The target was an alginate biosynthesis protein from Xanthomonadaceae, possibly a single domain of it. Its binding site was a largely helical surface, with a hydrophobic middle bordered by charged side chains.

Target sequence: MQRNPLQAEHILMDLADLFRAALGGPDQVTLEAELTLTRRYLEIEQARLGERLTVHWDLPSPLPTIQTPLLSIQPLVENAICHGIEPSLTGGLVRIQVQALAREVRIEIRNPMPMSKARPVRSHQLGLQAVRARLAALGSGRAQLLTSQQGDDYVSTIHLPAEE

The starting minibinder, 92 residues long: HRRDRRDDRRDERELVDLLREIFRAARRIAFRARQFRRPEKPDEALRDDLRELEDALPRFLRELAKDGDDPEEVREPLEEMLEVLEELLEAR

Predicted structure:
Amino acid sequence: MQRNPLQAEHILMDLADLFRAALGGPDQVTLEAELTLTRRYLEIEQARLGERLTVHWDLPSPLPTIQTPLLSIQPLVENAICHGIEPSLTGGLVRIQVQALAREVRIEIRNPMPMSKARPVRSHQLGLQAVRARLAALGSGRAQLLTSQQGDDYVSTIHLPAEE
Amino acid sequence: HRRDRRDDRRDERELVDLLREIFRAARRIAFRARQFRRPEKPDEALRDDLRELEDALPRFLRELAKDGDDPEEVREPLEEMLEVLEELLEAR
């Protein structure tokens, strides 16, 4: 019998680390750490959705050395799955792009616009407004989450000022 | 009871579904734990998420054992999660 391709031990270890960070850890984590957690979530969704989900990572090498609030990216990707992929019978592409620009780092999550209305996954308490609030609480006040429709895609973009 | 290829595929889907449920509940709990800086006690939504996690973990362990994995591989991270959950339940 073939083993489950998910590495459940690693996922659970990362969740335990998330709990520790939430109770007493720093408010911000490295971009790499947040993307690692996001990748774990996408591994689960890839196993669940199969060929209905295509994930494309467009990341610079090396990643920018920058901090972001804990749980600032993973919920956007969860939103992309629940509102962009699950409502579609054929599924689609979720793209995660990071761009290191002169004065900022941009993190973009792109998913298809569904033909029918999507329902919120659980409630609106951890949705886009929660991510906006965490970004607004950063000291510079210049970090923000912007959302838009671009053609047939829904796009969520985090703007992190570089060189804080 | 019998095991065949159809039952194996159903067990694998159940394992993935339970792990997804655990991940999402844990993430919501962690997010709310960070928000406890405001002086409020755990609300109904937090209690619902905690109950969801409490119900899903034993089922996950049973499904993991069916898939041939040793549940001891996840024992330490699960104990850490439960310890943190106890702290959250006692927070005021």
């Amino acid at each position: 019998m073939q083993r489950n391709p998910l590495q459940a031990e690693h996922i659970l270890m990362d969740l335990a680390d998330l709990f520790r960070a939430a109770l007493g850890g720093p408010d911000q984590v490295t971009l790499e750490a947040e993307l690692t957690l996001t990748r774990r979530y996408l591994e689960i969704e890839q196993a669940r959705l199969g060929e209905r989900l295509t994930v494309h990572w467009d990341l610079p090498s090396p990643l920018p050395t920058i901090q972001t609030p804990l749980l600032s990216i993973q919920p956007l990707v969860e939103n992309a799955i629940c509102h962009g992929i699950e409502p579609s019978l054929t599924g689609g592409l979720v793209r995660i792009q990071v761009q290191a620009l002169a004065r900022e780092v941009r993190i973009e999550i792109r998913n298809p616009m569904p033909m029918s209305k999507a329902r919120p996954v659980r409630s609106h308490q951890l949705g886009l407004q929660a991510v906006r609030a965490r970004l607004a609480a950063l000291g510079s006040g210049r970090a923000q989450l912007l959302t838009s429709q671009q053609g047939d895609d829904y796009v969520s973009t985090i703007h992190l000022p570089a060189e804080e | 009871h019998r095991r065949d290829r159809r039952d194996d595929r159903r067990d694998e889907r159940e394992l993935v579904d339970l792990l997804r449920e655990i991940f999402r509940a844990a993430r919501r709990i962690a997010f709310r734990a960070r928000q406890f800086r405001r002086p409020e006690k755990p609300d109904e939504a937090l209690r619902d998420d905690l109950r969801e996690l409490e119900d899903a973990l034993p089922r996950f362990l049973r499904e993991l054992a069916k898939d041939g994995d040793d549940p001891e591989e996840v024992r330490e991270p699960l104990e850490e999660m439960l310890e943190v959950l106890e702290e959250l339940l006692e927070a005021r």

The binder's first helix lay along target Leu15, Phe19, Tyr41 and Ile44, while its third helix covered target Leu12 and Leu23. All structures and outcomes here were predicted computationally, and none was tested experimentally. Each design added one mutation to the parent sequence, meaning the best binder up to that point.

The first design, Leu53→Gln in the second helix, was predicted to impair binding. Leucine had rested against target Phe19, whereas glutamine only grazed it, and the binder shifted position. A polar amide may have been a poor substitute for leucine's particular fit beside this aromatic ring.

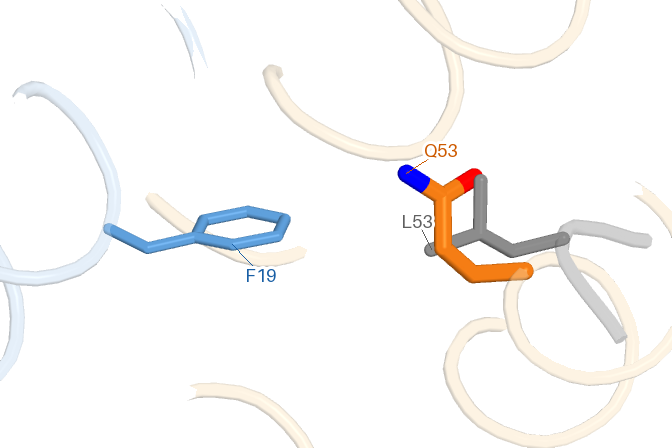
Binder Leu53→Gln near target Phe19, with the old side chain in gray, the new one in orange and the target residue in blue. In every panel, a dashed line is a polar contact in that particular model; the discussion ignores those that don't recur across predictions.

Arg28→Gly, in the first helix, was favored by the calculation and became part of the parent sequence. The arginine had sat near target Arg122, so removing it plausibly relieved repulsion between positive charges. Glycine made no lasting contact itself, but the backbone of binder Phe31 gained a hydrogen bond to target Arg134, among other adjustments.

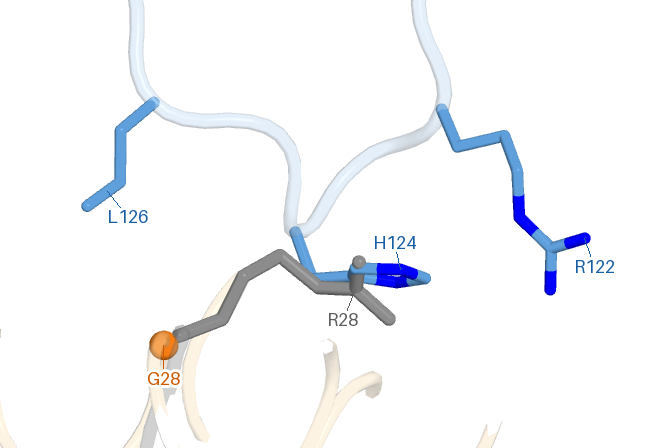
Binder Arg28→Gly with target Arg122, His124 and Leu126.

Leu61→Ala, in the second helix, was predicted to be neutral and was not kept. The leucine had made no consistent target contact, but the binder moved so that alanine met target Glu9, Leu12 and Met13. The hydrogen bond to target Arg134 disappeared, suggesting that gains and losses roughly cancelled.

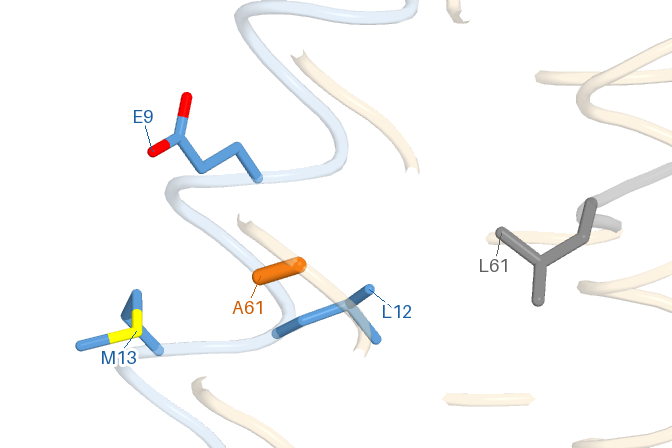
Binder Leu61→Ala with target Glu9, Leu12 and Met13, the old binder superimposed on the new pose.

With Pro77→Val in the third helix, the design was much less likely to bind, by the model. Proline had nestled against target Glu9, Leu12 and Met13; with valine, the binder could not be placed reliably. Both residues are nonpolar, so proline's compact ring or its effect on the backbone may have mattered.

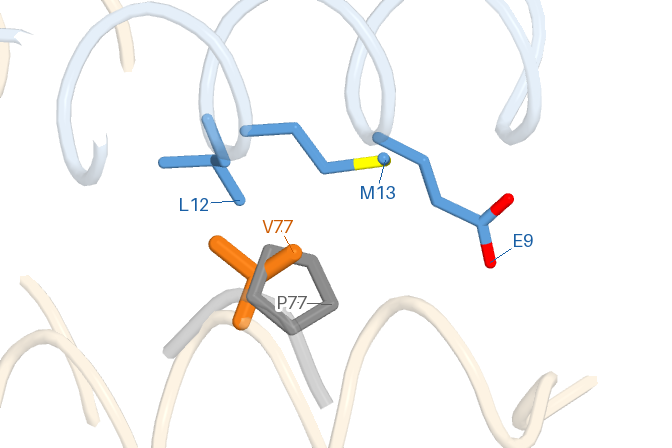
Binder Pro77→Val with target Glu9, Leu12 and Met13.

The first-helix mutation Leu19→Phe was predicted to be strongly deleterious. Leucine had fitted among target Leu6, Ala8, Ile11, Leu12 and Ile44, and the mutant gave no dependable binding arrangement. A rigid aromatic ring was perhaps too bulky for that space.

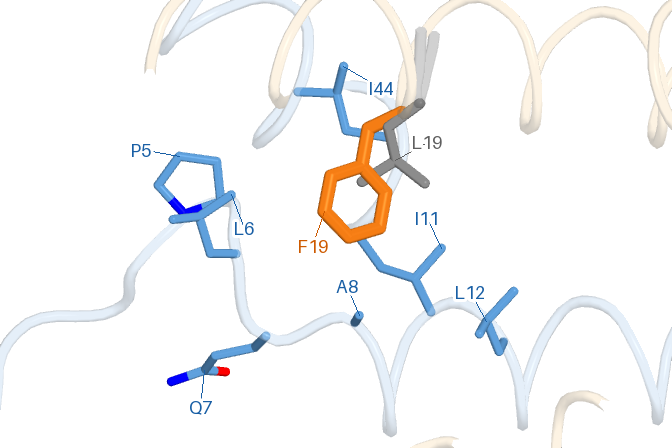
Binder Leu19→Phe with target residues including Leu6, Ala8, Ile11, Leu12 and Ile44.

One helical turn along, Phe23→Val underperformed badly in silico. The ring had reached target Leu15, Leu37, Tyr41, Ile44 and Gln74, and without it the binder's placement became uncertain. Valine was probably too short to span this mostly hydrophobic pocket.

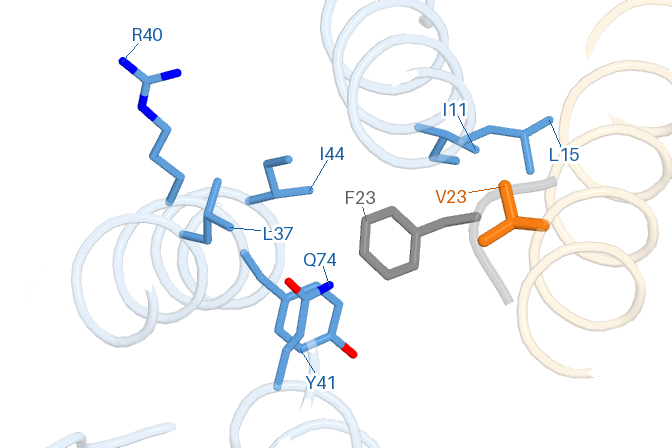
Binder Phe23→Val with target residues including Leu15, Leu37, Tyr41, Ile44 and Gln74.

Arg37→Met, in the loop after the first helix, was heavily disfavored by the calculation. Arginine had only brushed target Ala22, Leu23 and Gly24, and methionine brushed Ala22 alone. Binder Arg27 and Phe31 lost contact with target Leu126, hinting at an indirect effect, but the local contacts did not explain so large a drop.

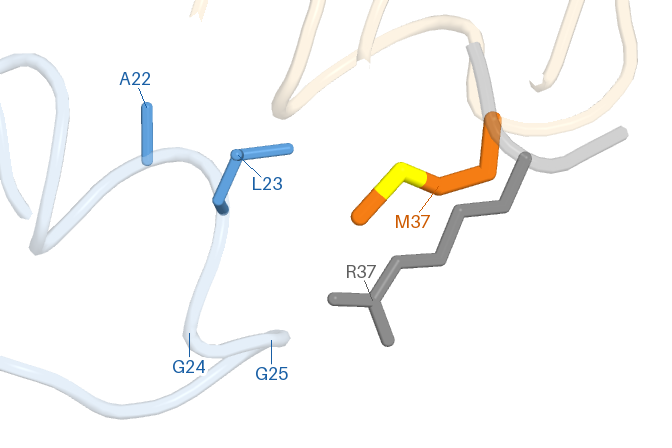
Binder Arg37→Met with target Ala22, Leu23, Gly24 and Gly25.

Back in the third helix, Pro77→Arg was predicted to impair binding severely. Proline's fit against target Glu9, Leu12 and Met13 again gave way to an uncertain complex, although arginine could in principle have paired with the glutamate. Similar results from two very different replacements pointed to a need for proline itself.

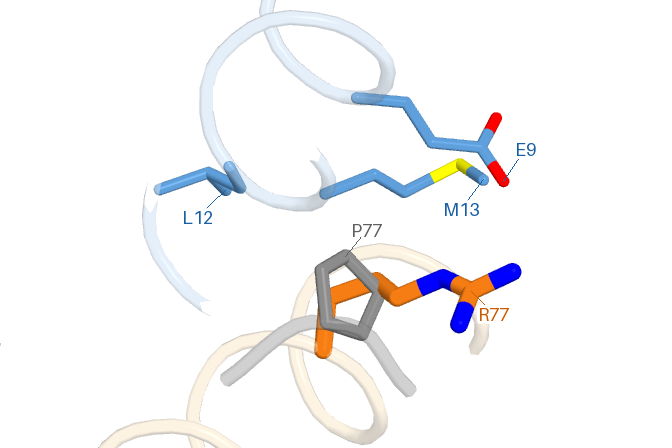
Binder Pro77→Arg with target Glu9, Leu12 and Met13.

Ile22→Leu, in the first helix, made binding far less likely, by the model. Isoleucine had lightly touched target Leu12 and Leu15, while leucine held no stable contact. Elsewhere, binder Asp49, Glu52 and Glu87 parted from target His124, Arg122 and Leu23, respectively. Moving the side chain's branch point may have disturbed the binder's own packing.

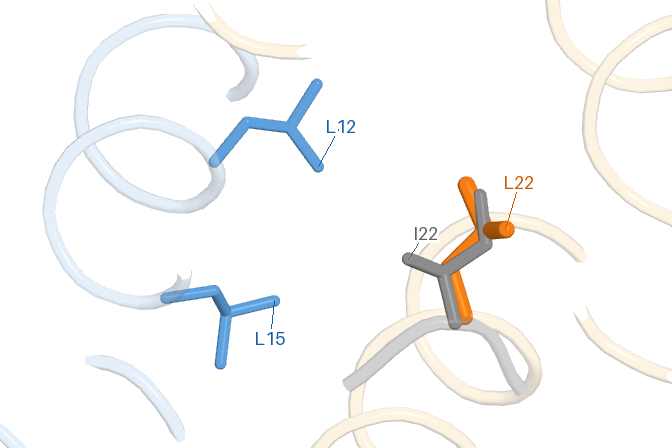
Binder Ile22→Leu with target Leu12 and Leu15.

Glu63→Leu, in the second helix, was predicted to improve binding, and it joined Gly28 in the parent sequence. Neither side chain engaged the target, so the contacts offered no explanation; leucine may have stabilized the binder's helices. Binder Asp49 and Glu52 again lost their contacts with target His124 and Arg122, which suggested that these were dispensable.

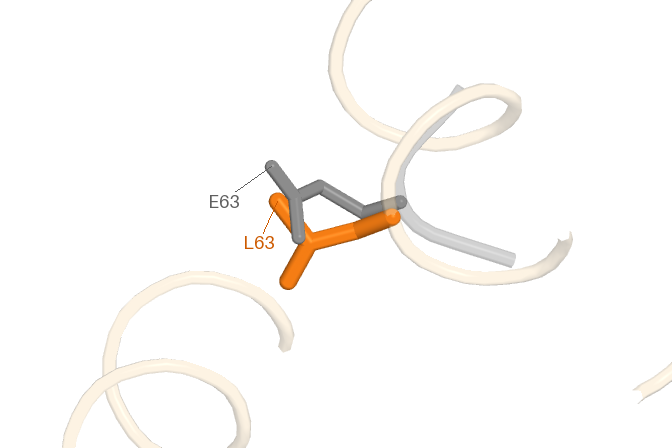
Binder Glu63→Leu, with no target residue near enough to show.

At the neighboring position, Leu64→Val greatly underperformed the new parent sequence in silico. Neither residue had a persistent target contact, though binder Leu88 lost touch with target Phe19 and other contacts formed. Valine branches next to the backbone and generally suits helices less well than leucine, which could have weakened the fold.

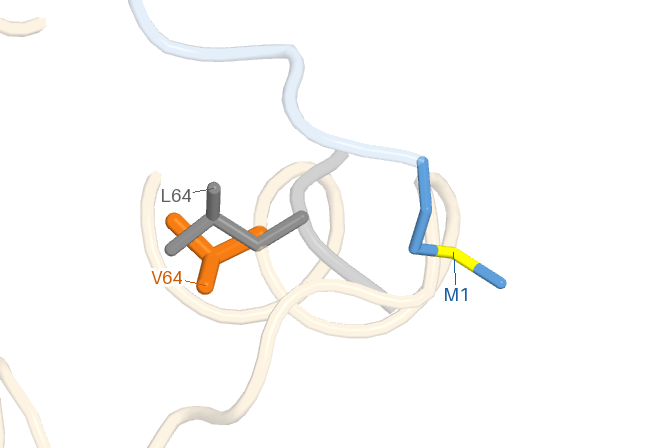
Binder Leu64→Val with target Met1.

Leu53→Ile, also in the second helix, was predicted to be highly deleterious. In this parent sequence Leu53 no longer contacted the target consistently, nor did its replacement, while binder Leu88 separated from target Ala22. Since polar glutamine and nonpolar isoleucine had both fared poorly, leucine's shape seemed to matter beyond its hydrophobicity.

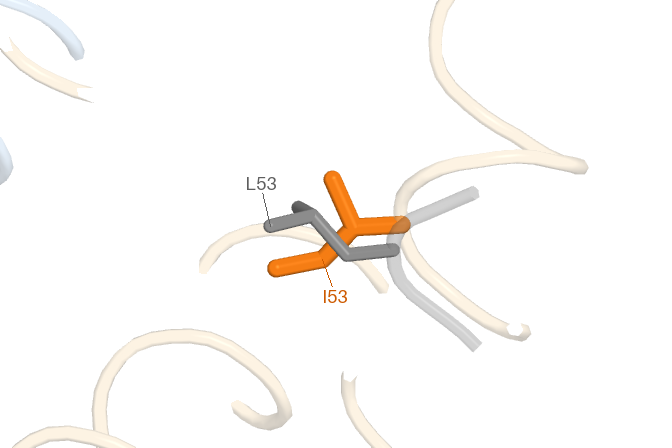
Binder Leu53→Ile, with no target residue within drawing range.

The design carrying Ala26→Met in the first helix was disfavored by the calculation. Alanine had lain against target Leu15 and Phe19; methionine kept only Phe19, and the binder settled into a different position. The longer side chain probably crowded a spot where the two proteins approached closely.

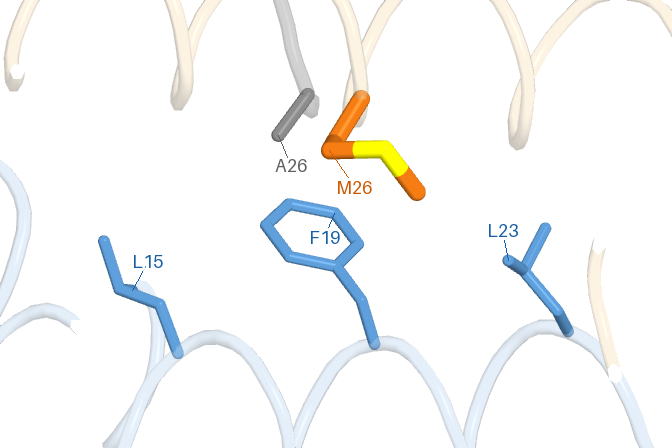
Binder Ala26→Met with target Leu15, Phe19 and Leu23.

Asp17→Glu, earlier in that helix, left the design much less likely to bind, by the model. Both acids made only glancing contact with target Arg48, and binder Leu88 came away from target Phe19. These small changes did not account for the size of the effect.

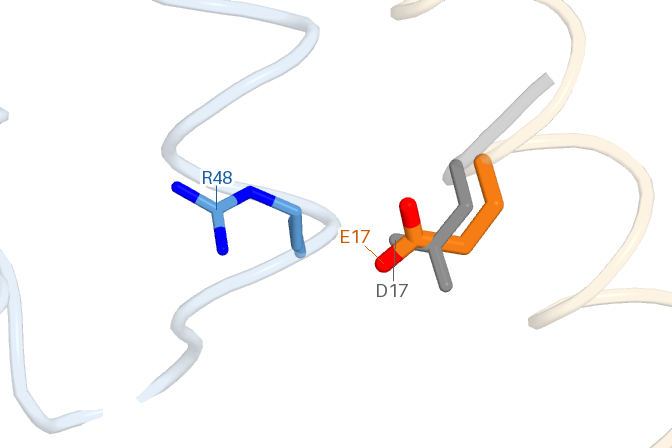
Binder Asp17→Glu with target Arg48.

Phe31→Ala, late in the first helix, was predicted to impair binding sharply. Phenylalanine had contacted target Leu71, Leu126, Ala130 and Arg134, whereas alanine scarcely reached Leu71 and Arg134. The backbone hydrogen bond to target Arg134 vanished, as did binder Arg27's hydrogen bond to target Gln74. The ring likely anchored this part of the helix.

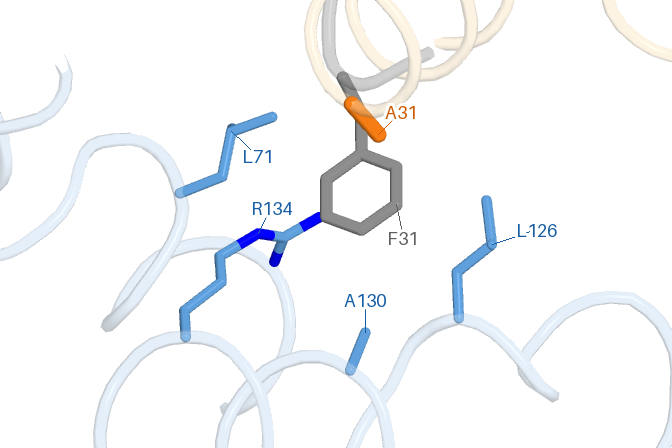
Binder Phe31→Ala with target Leu71, Leu126, Ala130 and Arg134.

Leu57→Val, in the second helix, roughly matched the parent sequence in silico and was not carried forward. Neither residue held a target contact. Elsewhere, binder Leu19 gained target Ile44 while binder Ile29 lost target Phe19, among several exchanges that apparently balanced out.

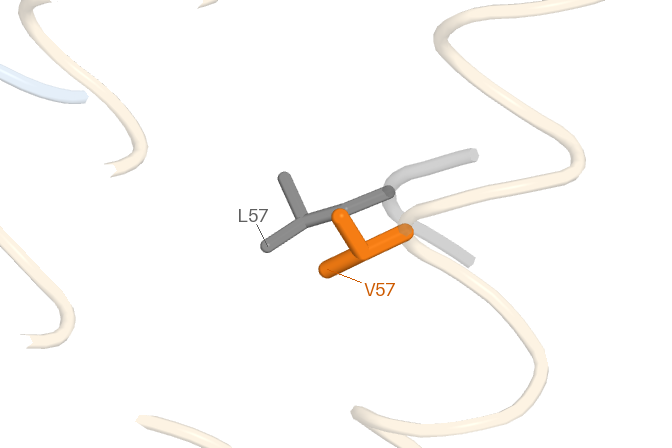
Binder Leu57→Val, with no target residue close enough to appear.

The best design overall combined Arg28→Gly and Glu63→Leu. It far outperformed the starting binder in silico, and its interface was predicted with confidence.

Final sequence: HRRDRRDDRRDERELVDLLREIFRAARGIAFRARQFRRPEKPDEALRDDLRELEDALPRFLRLLAKDGDDPEEVREPLEEMLEVLEELLEAR

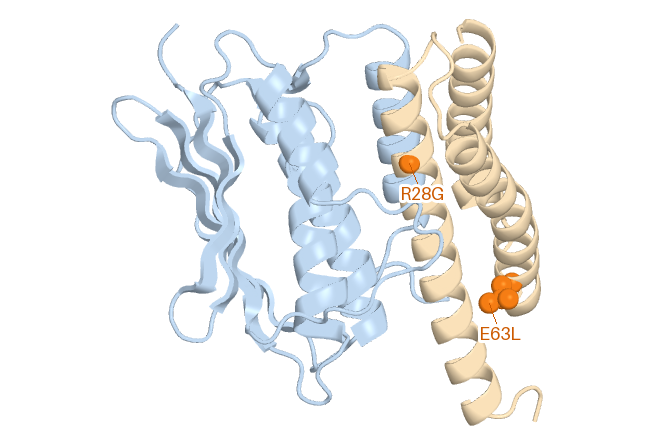
The final complex, with the target in pale blue, the binder in pale orange and the mutations Arg28→Gly and Glu63→Leu marked by orange spheres.

Taken together, the predictions favored large aromatic side chains at binder positions 23 and 31, facing the target patches around Tyr41 and Leu71. They preferred leucine at binder position 19, a small alanine at 26 and proline at 77. Binder Met81, Val84, Leu85 and Leu88 supplied hydrophobic cover around target Phe19. Binder Arg20, Arg24, Arg27 and Arg34 paired with acidic target residues Glu45, Glu78 and Asp27, although neither these salt bridges nor that cover was probed by mutation.

The calculations also favored glycine over a positive charge at binder position 28, near target Arg122, and leucine over glutamate at binder position 63. They argued against shrinking the aromatic anchors or adding bulk at binder positions 19 and 26. They likewise favored leaving binder Asp17, Ile22, Arg37, Leu53 and Leu64 alone, since the mutations tried there, mostly conservative, carried a predicted cost despite little direct contact with the target.